# An antibody Fv against a plant cytokinin-activating enzyme

The target is cytokinin riboside 5'-monophosphate phosphoribohydrolase from flowering plants (Mesangiospermae), possibly just one domain of it. The site is largely helical, with an adjoining strand and loops.

Target sequence: MARQADAFIALPGGYGTLEELLEVITWAQLGIHDKPVGLLNVDGYYNSLLSFIDKAVDEGFIAPSARHIIVSAQNAQELLSKLEV

Starting Fv: VH: EVQLQQSGAELVKPGASVKLSCTASGFTLKGKVMHWVKQRPEQGLEWIGRIDTKNGDTKYDPKFQGKATITADTSSNAAYLQLSSLTSEDTAVYFCARGRDFPMYWGQGTLVTVSS VL: DIVLTQSPASLAVSLGQRATISCRASESVDYKGNSELHWYQQKPGQPPKLLIYRADILYSGIPTRFSGSGSRTDFTLTINPVEADDVATYYCQQGDEESGAFGGGTKLEIK

Folding the sequences together gives this model.
């Protein structure tokens, strides 16, 4: 059995979900936790957000090392597999 | 608007060298990663290398070590590809592209023709 | 050095059908759950155009009929349904801070 809080997972959602998502990402950058943050990207819901984040990496606003805090997948099975690494 | 403007076509003789330019507009080159990619006529894409313009660090595909030299001049907002000891195998279109982990924005390409 | 092998080298697909293009890496391209495998479309006389990055993320402005899947060493680009505008050569690319190898390309034609 996997322990709770082995990873954070964001489901498709609105502003509240995005606020929580960005909060846990920032906490990882600050070293408050070391858990990966997963985005459940059903039907490409988060594609625009991920594109923006990767544009920010290219612009130098987000360090390449910080980009790897986030993983994504289009279904739950695949996402859980990515989070175990 | 992010744009990469590449220098014009080159017709050069075997044994010569050529220096191609890629000028950034709509963004500041410093701090970006710039790639160069070769494509021979009717053939696939070959990654030549890249430069991190923050510190000038370069990486090259082993096939281009000694053939290609990648530089950047942040004051001119441009990256450069120098090709030495040209042979017919160097006849190709050369693309520049911007992207830290992978090419995202591409220039239009520069045709280099090596002919006697 | 990572070698990318695309298959098939060419394929012909009827309009409205599914096209599937494979890319196999000589070693894993994953880093901390992220696959650094990217897909490009190139039409004659044009530069390459980014379609899919990090295996399965659709780039801005690319139609949803393009999709990517896979991890580690085995990756797939799917075009469904195929439209006339999709006649092009498709390349996979492994890219990170240290490398940028391209696959050999897959030419898509309409039959």
């Amino acid at each position: 059995m996997a322990r709770q809080a082995d990873a954070f997972i964001a489901l498709p959602g609105g502003y509240g979900t995005l606020e929580e998502l960005l909060e846990v990402i920032t906490w990882a950058q600050l070293g408050i936790h070391d858990k990966p943050v997963g985005l459940l990207n059903v039907d490409g819901y988060y594609n625009s957000l991920l594109s923006f984040i990767d544009k920010a990496v290219d612009e130098g606003f987000i360090a390449p090392s910080a980009r790897h805090i986030i993983v994504s997948a289009q279904n739950a099975q695949e996402l859980l597999s990515k989070l175990e690494v | 608007e992010v744009q990469l403007q590449q220098s014009g076509a080159e017709l050069v003789k075997p044994g010569a060298s050529v220096k191609l330019s890629c000028t950034a507009s709509g963004f500041t080159l410093k701090g970006k990663v710039m790639h160069w990619v070769k494509q021979r006529p009717e053939q696939g894409l070959e990654w030549i290398g890249r430069i991190d313009t923050k510190n000038g660090d370069t990486k090259y595909d082993p096939k281009f070590q000694g053939k290609a030299t990648i530089t950047a001049d942040t004051s001119s907002n441009a990256a450069y590809l120098q090709l030495s000891s040209l042979t017919s195998e160097d006849t190709a279109v050369y693309f520049c592209a911007r992207g830290r982990d992978f090419p995202m924005y591409w220039g239009q390409g520069t045709l280099v023709t090596v002919s006697s | 050095d990572i070698v990318l092998t695309q298959s098939p080298a060419s394929l012909a697909v009827s309009l409205g059908q599914r096209a599937t293009i494979s890319c196999r890496a000589s070693e894993s391209v994953d880093y901390k759950g992220n696959s650094e495998l990217h897909w490009y479309q190139q039409k004659p006389g044009q530069p390459p155009k980014l379609l899919i990055y990090r295996a399965d993320i659709l780039y801005s402005g690319i139609p949803t009929r393009f999709s990517g899947s896979g991890s580690r060493t085995d990756f797939t680009l799917t075009i469904n349904p195929v439209e006339a505008d999709d006649v092009a050569t498709y390349y996979c690319q492994q890219g990170d801070e240290e490398s940028g190898a391209f696959g050999g390309g897959t030419k898509l034609e309409i039959k």

All structures and binding outcomes here come from computation, not measurement. Binder residues are marked HC (heavy chain) or LC (light chain) and numbered sequentially along each chain; unmarked residues are the target's.

In the starting design, our first lead, HC Lys32 forms a salt bridge with Glu59, HC Arg98 with Asp58 and Glu59, and LC Arg54 with Asp54.

## Trial 1

The swap LC p.Tyr59Gln is predicted to reduce binding. This CDR-L2 tyrosine has no steady target contact and the variant cannot be placed confidently, so contacts offer no explanation.

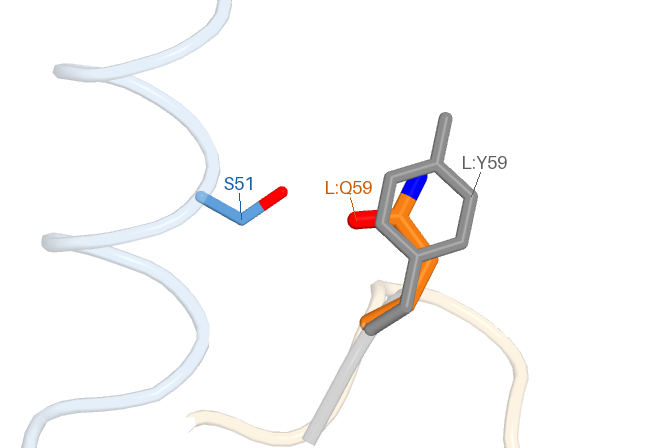
LC p.Tyr59Gln near Ser51, with the old side chain gray, the new one orange and the target blue. Each close-up shows one of several predicted models, with close polar atoms joined by dashes; the text counts only contacts that most of the models share.

## Trial 2

The variant with HC p.Lys54Gly, HC p.Arg100Ser, LC p.Tyr31Asp and LC p.Asn34Tyr is expected to be less able to bind. Its position is uncertain. The swaps replace side chains that meet Val57 and Pro64 (HC Arg100) and His68 (LC Tyr31 and LC Asn34), but none can be blamed individually.

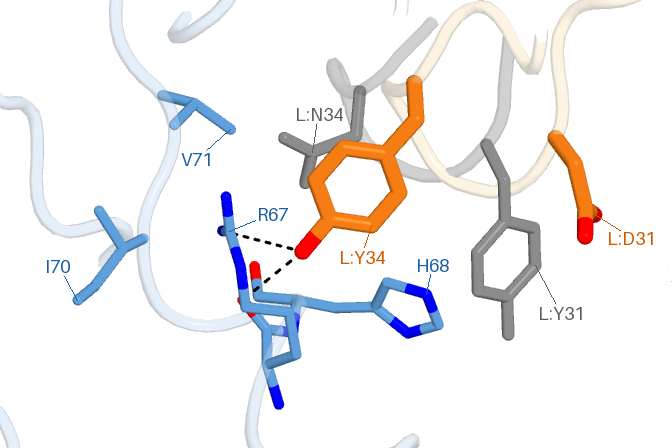
LC p.Asn34Tyr and LC p.Tyr31Asp beside His68 and Ile70.

## Trial 3

Think of HC p.Arg100Val, LC p.Tyr31Phe, LC p.Gly33Arg and LC p.Tyr59Trp together as a large predicted upgrade. This variant becomes the current lead.

Where glycine only grazed the target, LC Arg33 in CDR-L1 lies against Pro36, Val71, Lys82, Leu83 and Val85 and hydrogen-bonds to the Lys82 backbone. LC Trp59 reaches Ser51 and Lys55. HC Val100 in CDR-H3 keeps the arginine's contacts and also rests against Asp58, while LC Phe31 stays on His68. The added buried surface plausibly outweighs a lost hydrogen bond to His68 and salt bridge to Lys82, though the credit is shared.

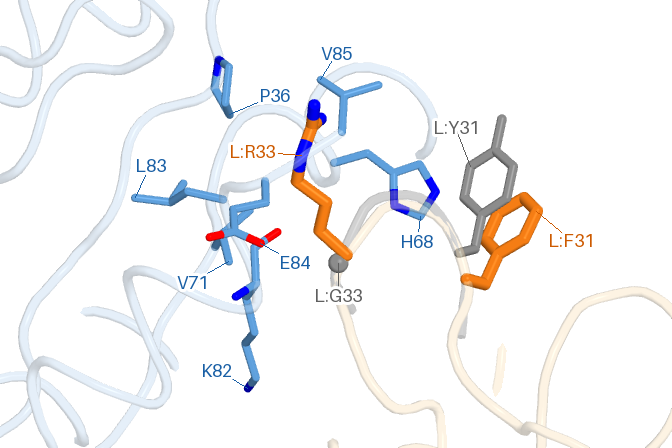
LC p.Gly33Arg and LC p.Tyr31Phe with Pro36, His68, Val71 and Lys82.

## Trial 4

With HC p.Gly99Ser, HC p.Val100Ile, LC p.Phe31Ile and LC p.Ser60Ala, predicted binding deteriorates sharply. No reliable complex emerges. Alanine lacks the hydroxyl that links LC Ser60 to Lys55, and added CDR-H3 bulk may crowd Asp58.

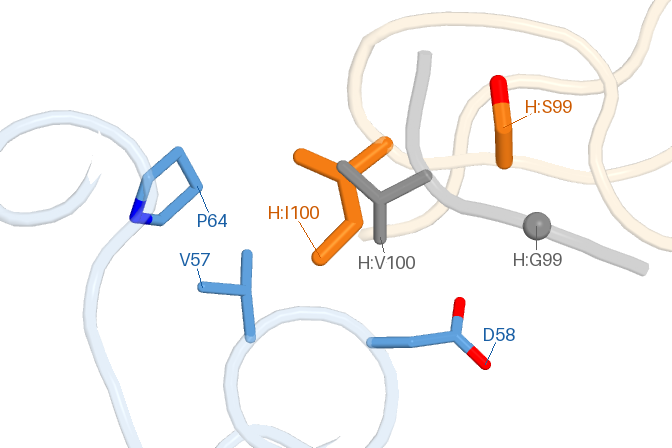
HC p.Val100Ile and HC p.Gly99Ser by Val57, Asp58 and Pro64.

## Trial 5

HC p.Val100Asp pushes predicted binding steeply downward. The binding geometry becomes uncertain. Aspartate would put a negative charge against nonpolar Val57 and Pro64 and next to acidic Asp58, probably incurring both desolvation and repulsion.

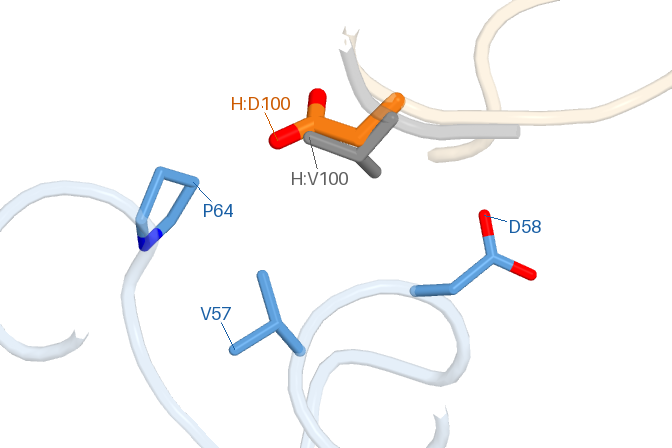
HC p.Val100Asp by Val57, Asp58 and Pro64.

## Trial 6

Swapped into the current lead, HC p.Val33Pro, HC p.Pro103Phe, LC p.Lys32Tyr and LC p.Arg33Gly greatly impair modelled binding. LC Gly33 only skims the patch the arginine covered, and HC Val100 loses Asp58. LC Tyr32 still meets His68. Neither new HC residue holds a target contact, though moving prolines may reshape loops.

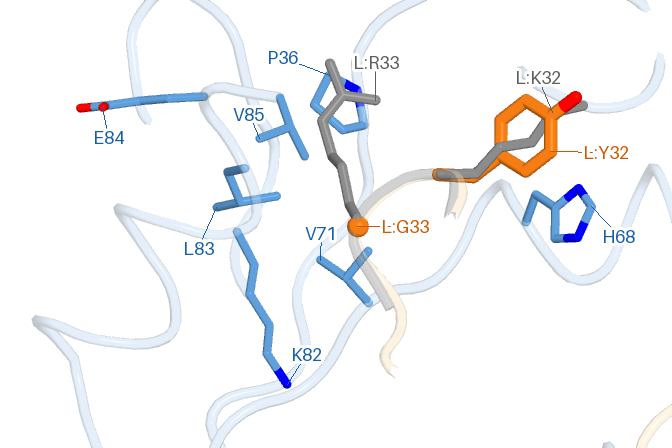
LC p.Arg33Gly and LC p.Lys32Tyr with His68, Val71 and Lys82.

## Trial 7

For LC p.Ser60Pro, the prediction is reduced binding. Proline touches Ser51 but gives up the hydrogen bond to Lys55. LC Trp59 also loses Ser51 and HC Val100 loses Pro64, suggesting that the rigid ring shifts the fit.

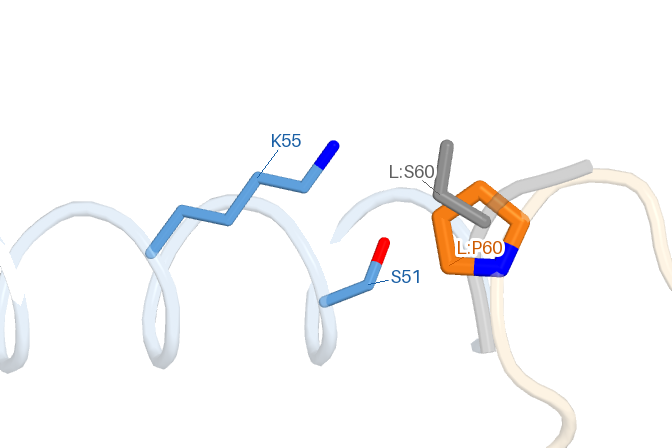
LC p.Ser60Pro beside Ser51 and Lys55.

## Trial 8

LC p.Arg33Asp is expected to leave the Fv less able to bind. Aspartate retains Val71 and Lys82 but loses Pro36, Leu83, Val85 and the backbone hydrogen bond. This isolated swap suggests that arginine's reach and hydrogen-bond donors matter more than an opposite charge near Lys82.

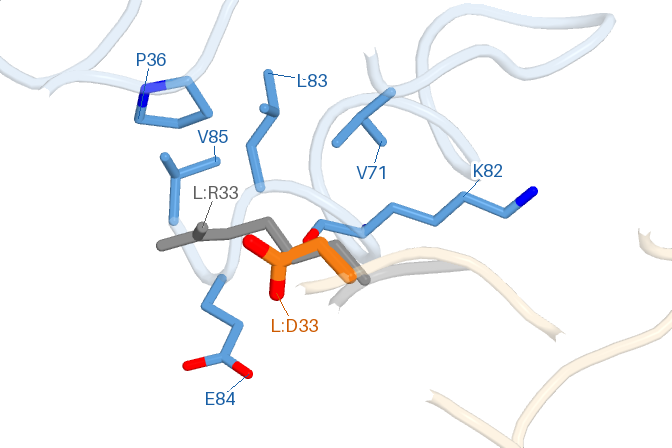
LC p.Arg33Asp with Pro36, Val71, Lys82 and Val85.

## Trial 9

Think of HC p.Gly99Tyr, HC p.Tyr105Thr, LC p.Asn34Thr and LC p.Asp56Gly as a large predicted downgrade. The variant finds no dependable placement. At stake are hydrogen bonds from LC Asn34 to the Ile70 backbone and from the LC Asp56 backbone to Gln74, but the cause is unresolved.

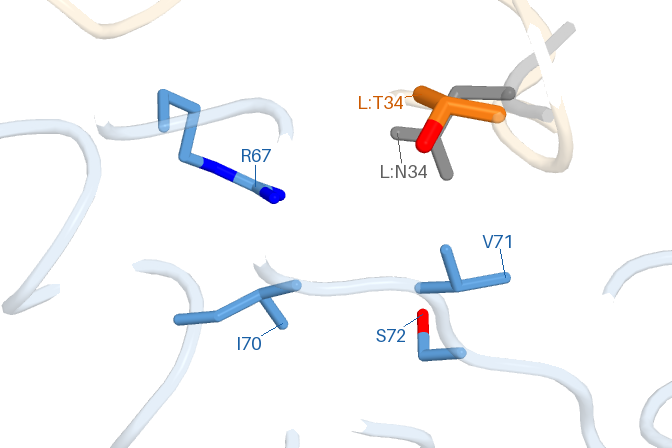
LC p.Asn34Thr near Ile70, laid onto the earlier design's pose.

## Trial 10

With LC p.Leu58Asn and LC p.Gly95Leu, predicted binding improves, and the variant becomes the current lead. LC Asn58 only brushes Asn47, as leucine did, and LC Leu95 in CDR-L3 has no steady target contact. The effect may be indirect: HC Phe102 settles against Asp54 and LC Ile57 against Asn47. Against that, acidic HC Asp101 nears Asp54, and contacts with Glu59, Pro64 and the Lys82 backbone are lost.

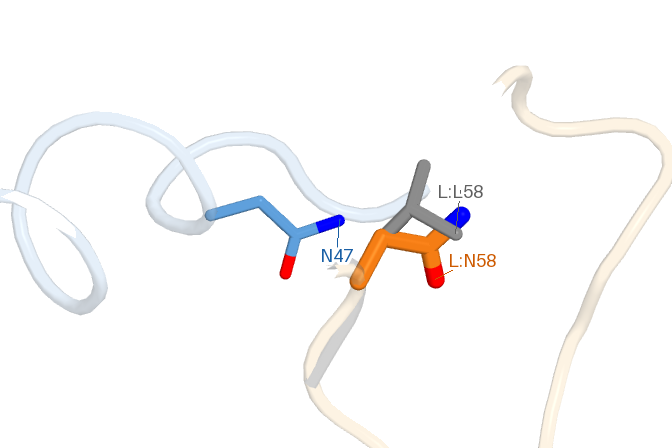
LC p.Leu58Asn beside Asn47.

## Trial 11

Together, LC p.Arg54Lys and LC p.Asp56Val push predicted binding far downward. LC Lys54 loses the salt bridge to Asp54 yet remains near like-charged Arg67. LC Val56 gives up the hydrogen bond to Gln74 and a salt bridge to Lys82. Either loss could matter; the first shows that keeping a charge need not keep its pairing.

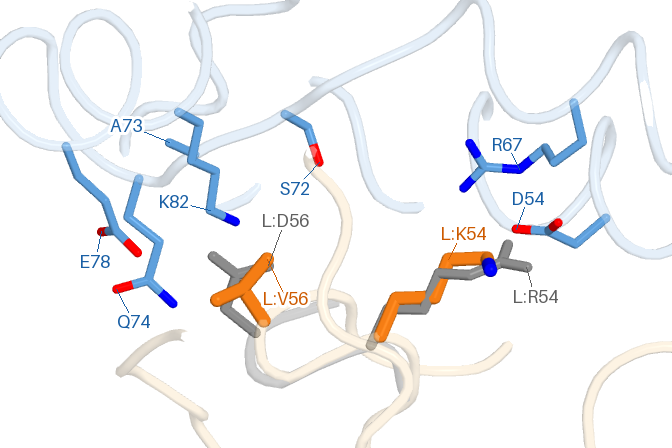
LC p.Asp56Val and LC p.Arg54Lys with Asp54, Arg67, Gln74 and Lys82.

## Trial 12

Introduced into the current lead, LC p.Tyr53Asn boosts predicted binding and is carried forward. The framework tyrosine hydrogen-bonded to Asp54 and the Leu50 and Ser51 backbone, whereas asparagine scarcely reaches Asp54. However, LC Trp59 now contacts Asp54 and HC Val100 regains Pro64. Removing the ring may let these neighbours seat better, outweighing the lost bonds.

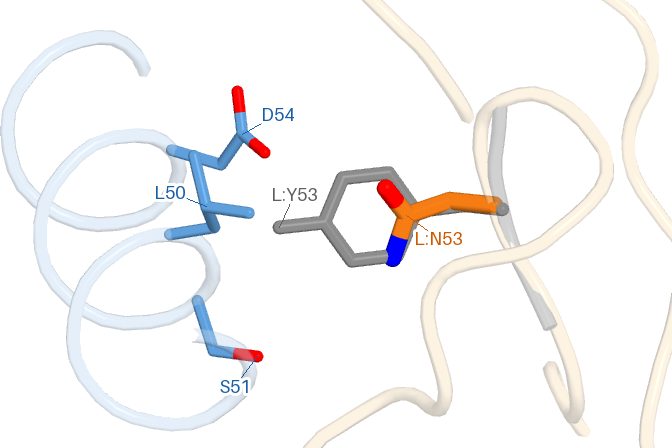
LC p.Tyr53Asn with Leu50, Ser51 and Asp54.

## Trial 13

For HC p.Gly99His, HC p.Asp101Asn, LC p.Asn53Lys and LC p.Asn58Asp, the prediction is greatly reduced binding. No trustworthy complex results. Neutralizing HC Asp101 should ease repulsion from Asp54, but larger side chains near Asp58 and Asp54 may fit poorly.

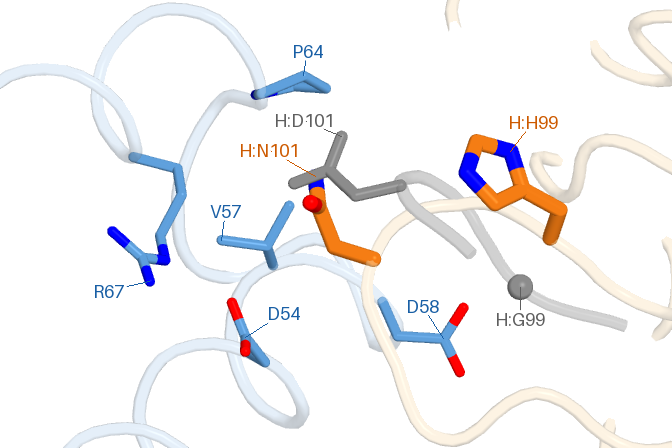
HC p.Asp101Asn and HC p.Gly99His near Asp54 and Asp58.

## Trial 14

LC p.Arg33Lys, LC p.Asn58His, LC p.Trp59Phe and LC p.Ser60Phe are expected to leave the Fv far less able to bind. LC Lys33 keeps backbone hydrogen bonds to Leu83 and Val85 but not Lys82. LC Phe59 forfeits the tryptophan's coverage of Ser51, Asp54 and Lys55, and HC Lys32 loses its salt bridge. New contacts from LC His58 to Asn47 and LC Phe60 to Ser51 apparently cannot compensate.

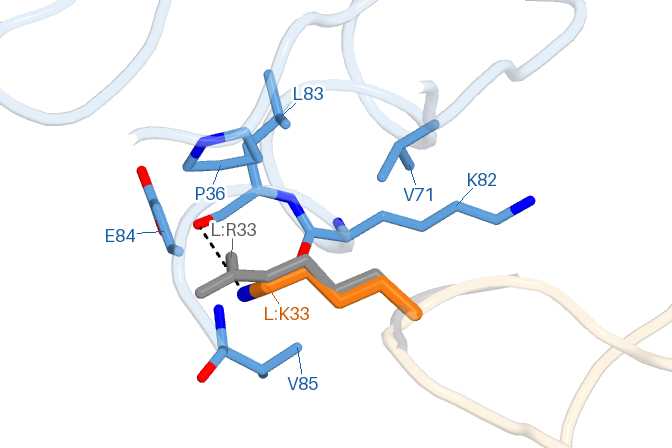
LC p.Arg33Lys with Pro36, Val71, Leu83 and Val85.

## Trial 15

Think of HC p.Gly99Leu, HC p.Phe102Met, LC p.Ile57Leu and LC p.Trp59Met as a severe predicted downgrade. Docking is uncertain. The swaps remove aromatic rings from Asp54 and reshape the side chain against Asn47 and Leu50, hinting that hydrophobicity without the matching shape is insufficient.

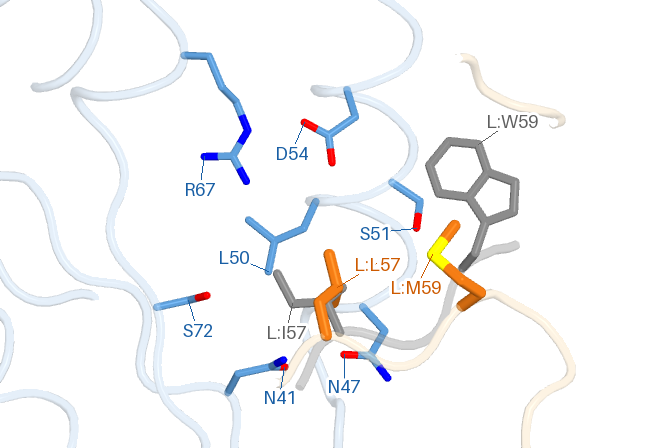
LC p.Ile57Leu and LC p.Trp59Met by Asn47, Leu50 and Asp54.

## Trial 16

With HC p.Lys32Phe, HC p.Phe102Gly, LC p.Arg54Leu and LC p.Asp56Arg, predicted binding deteriorates sharply. The model cannot place the Fv confidently. Glu59 and Asp54 each lose a charged partner, and LC Arg56 would bring positive charge near Lys82, all plausible costs.

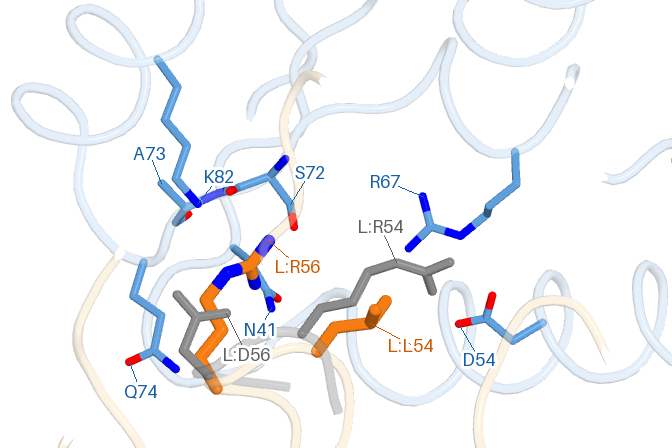
LC p.Asp56Arg and LC p.Arg54Leu near Asp54 and Lys82, laid onto the earlier design's pose.

## Trial 17

HC p.Arg98His, HC p.Phe102Asn, LC p.Arg33Thr and LC p.Asp56Trp push predicted binding steeply downward. The complex is poorly defined. Shorter, mostly neutral histidine is unlikely to replace the arginine pairing with Asp58 and Glu59, and threonine probably cannot span Pro36 to Val85.

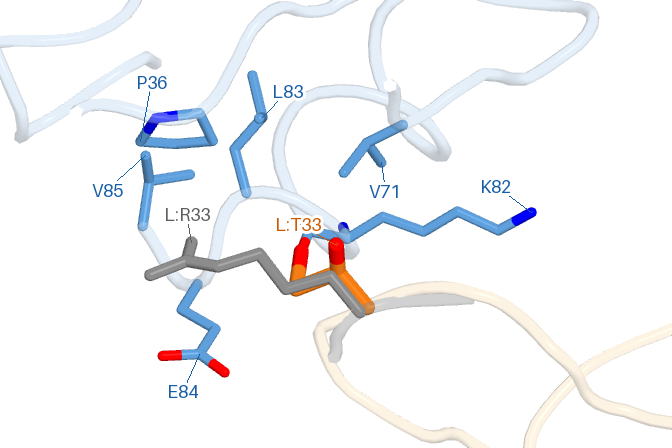
LC p.Arg33Thr with Pro36, Val71 and Val85.

## Trial 18

Swapped into the current lead, HC p.Gly99Ser, HC p.Val100Leu, HC p.Asp101Asn and LC p.Arg33Ala greatly impair modelled binding. LC Ala33 touches only Val71 and Lys82, without arginine's backbone hydrogen bonds, and HC Leu100 misses Pro64. These losses seem to outweigh removing the charge near Asp54 and a new hydrogen bond from LC Asn53 to that residue.

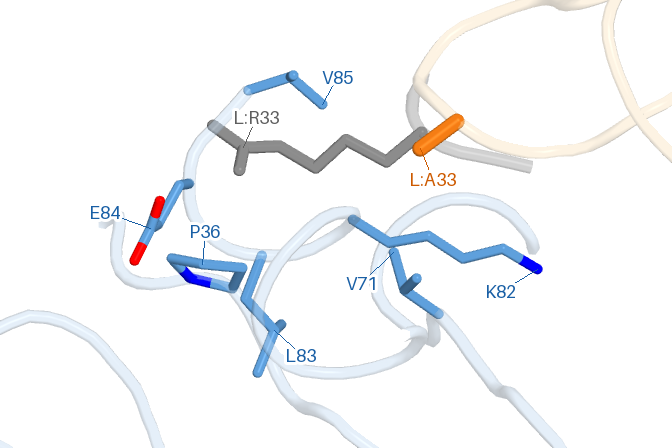
LC p.Arg33Ala with Pro36, Val71, Lys82 and Val85.

## The resulting design

The best design comes from trial 12 and is predicted to bind far better than the start, with a confidently modelled interface. It carries HC p.Arg100Val and the LC swaps p.Tyr31Phe, p.Gly33Arg, p.Tyr53Asn, p.Leu58Asn, p.Tyr59Trp and p.Gly95Leu.

Final Fv: VH: EVQLQQSGAELVKPGASVKLSCTASGFTLKGKVMHWVKQRPEQGLEWIGRIDTKNGDTKYDPKFQGKATITADTSSNAAYLQLSSLTSEDTAVYFCARGVDFPMYWGQGTLVTVSS VL: DIVLTQSPASLAVSLGQRATISCRASESVDFKRNSELHWYQQKPGQPPKLLINRADINWSGIPTRFSGSGSRTDFTLTINPVEADDVATYYCQQLDEESGAFGGGTKLEIK

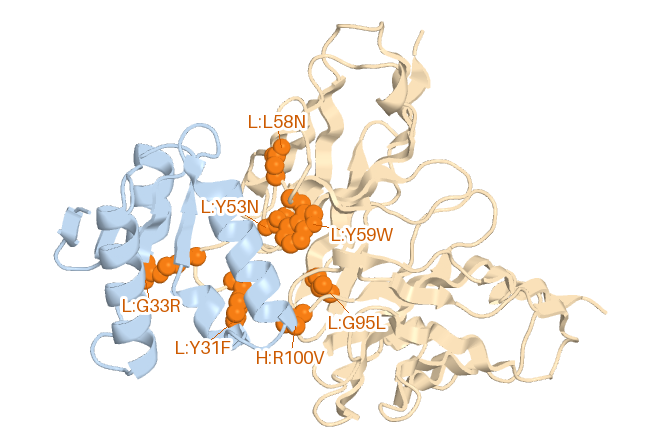
The final complex, with the target pale blue, the binder pale orange and side chains that differ from the start as orange spheres.

## What this target wants

The predictions favor a long hydrogen-bond donor, LC Arg33, across Pro36 and Val71 to the backbone of Lys82, Leu83 and Val85. They also favor compact, nonpolar HC Val100 against Val57 and Pro64, and asparagine over tyrosine at LC 53. Single swaps argue against aspartate at LC 33 or HC 100 and proline at LC 60.

Mostly on the evidence of combined swaps, they favor keeping HC Lys32, HC Arg98 and LC Arg54 opposite acidic Asp54, Asp58 and Glu59. Likewise favored are aromatic LC Trp59 and HC Phe102 over Asp54, LC Phe31 at His68, LC Ile57 at Leu50, and polar LC Asn34 and LC Asp56 at Ile70 and Gln74. Every variant that enlarges HC Gly99 fares much worse in the predictions, though always alongside other swaps, so glycine is the cautious choice there.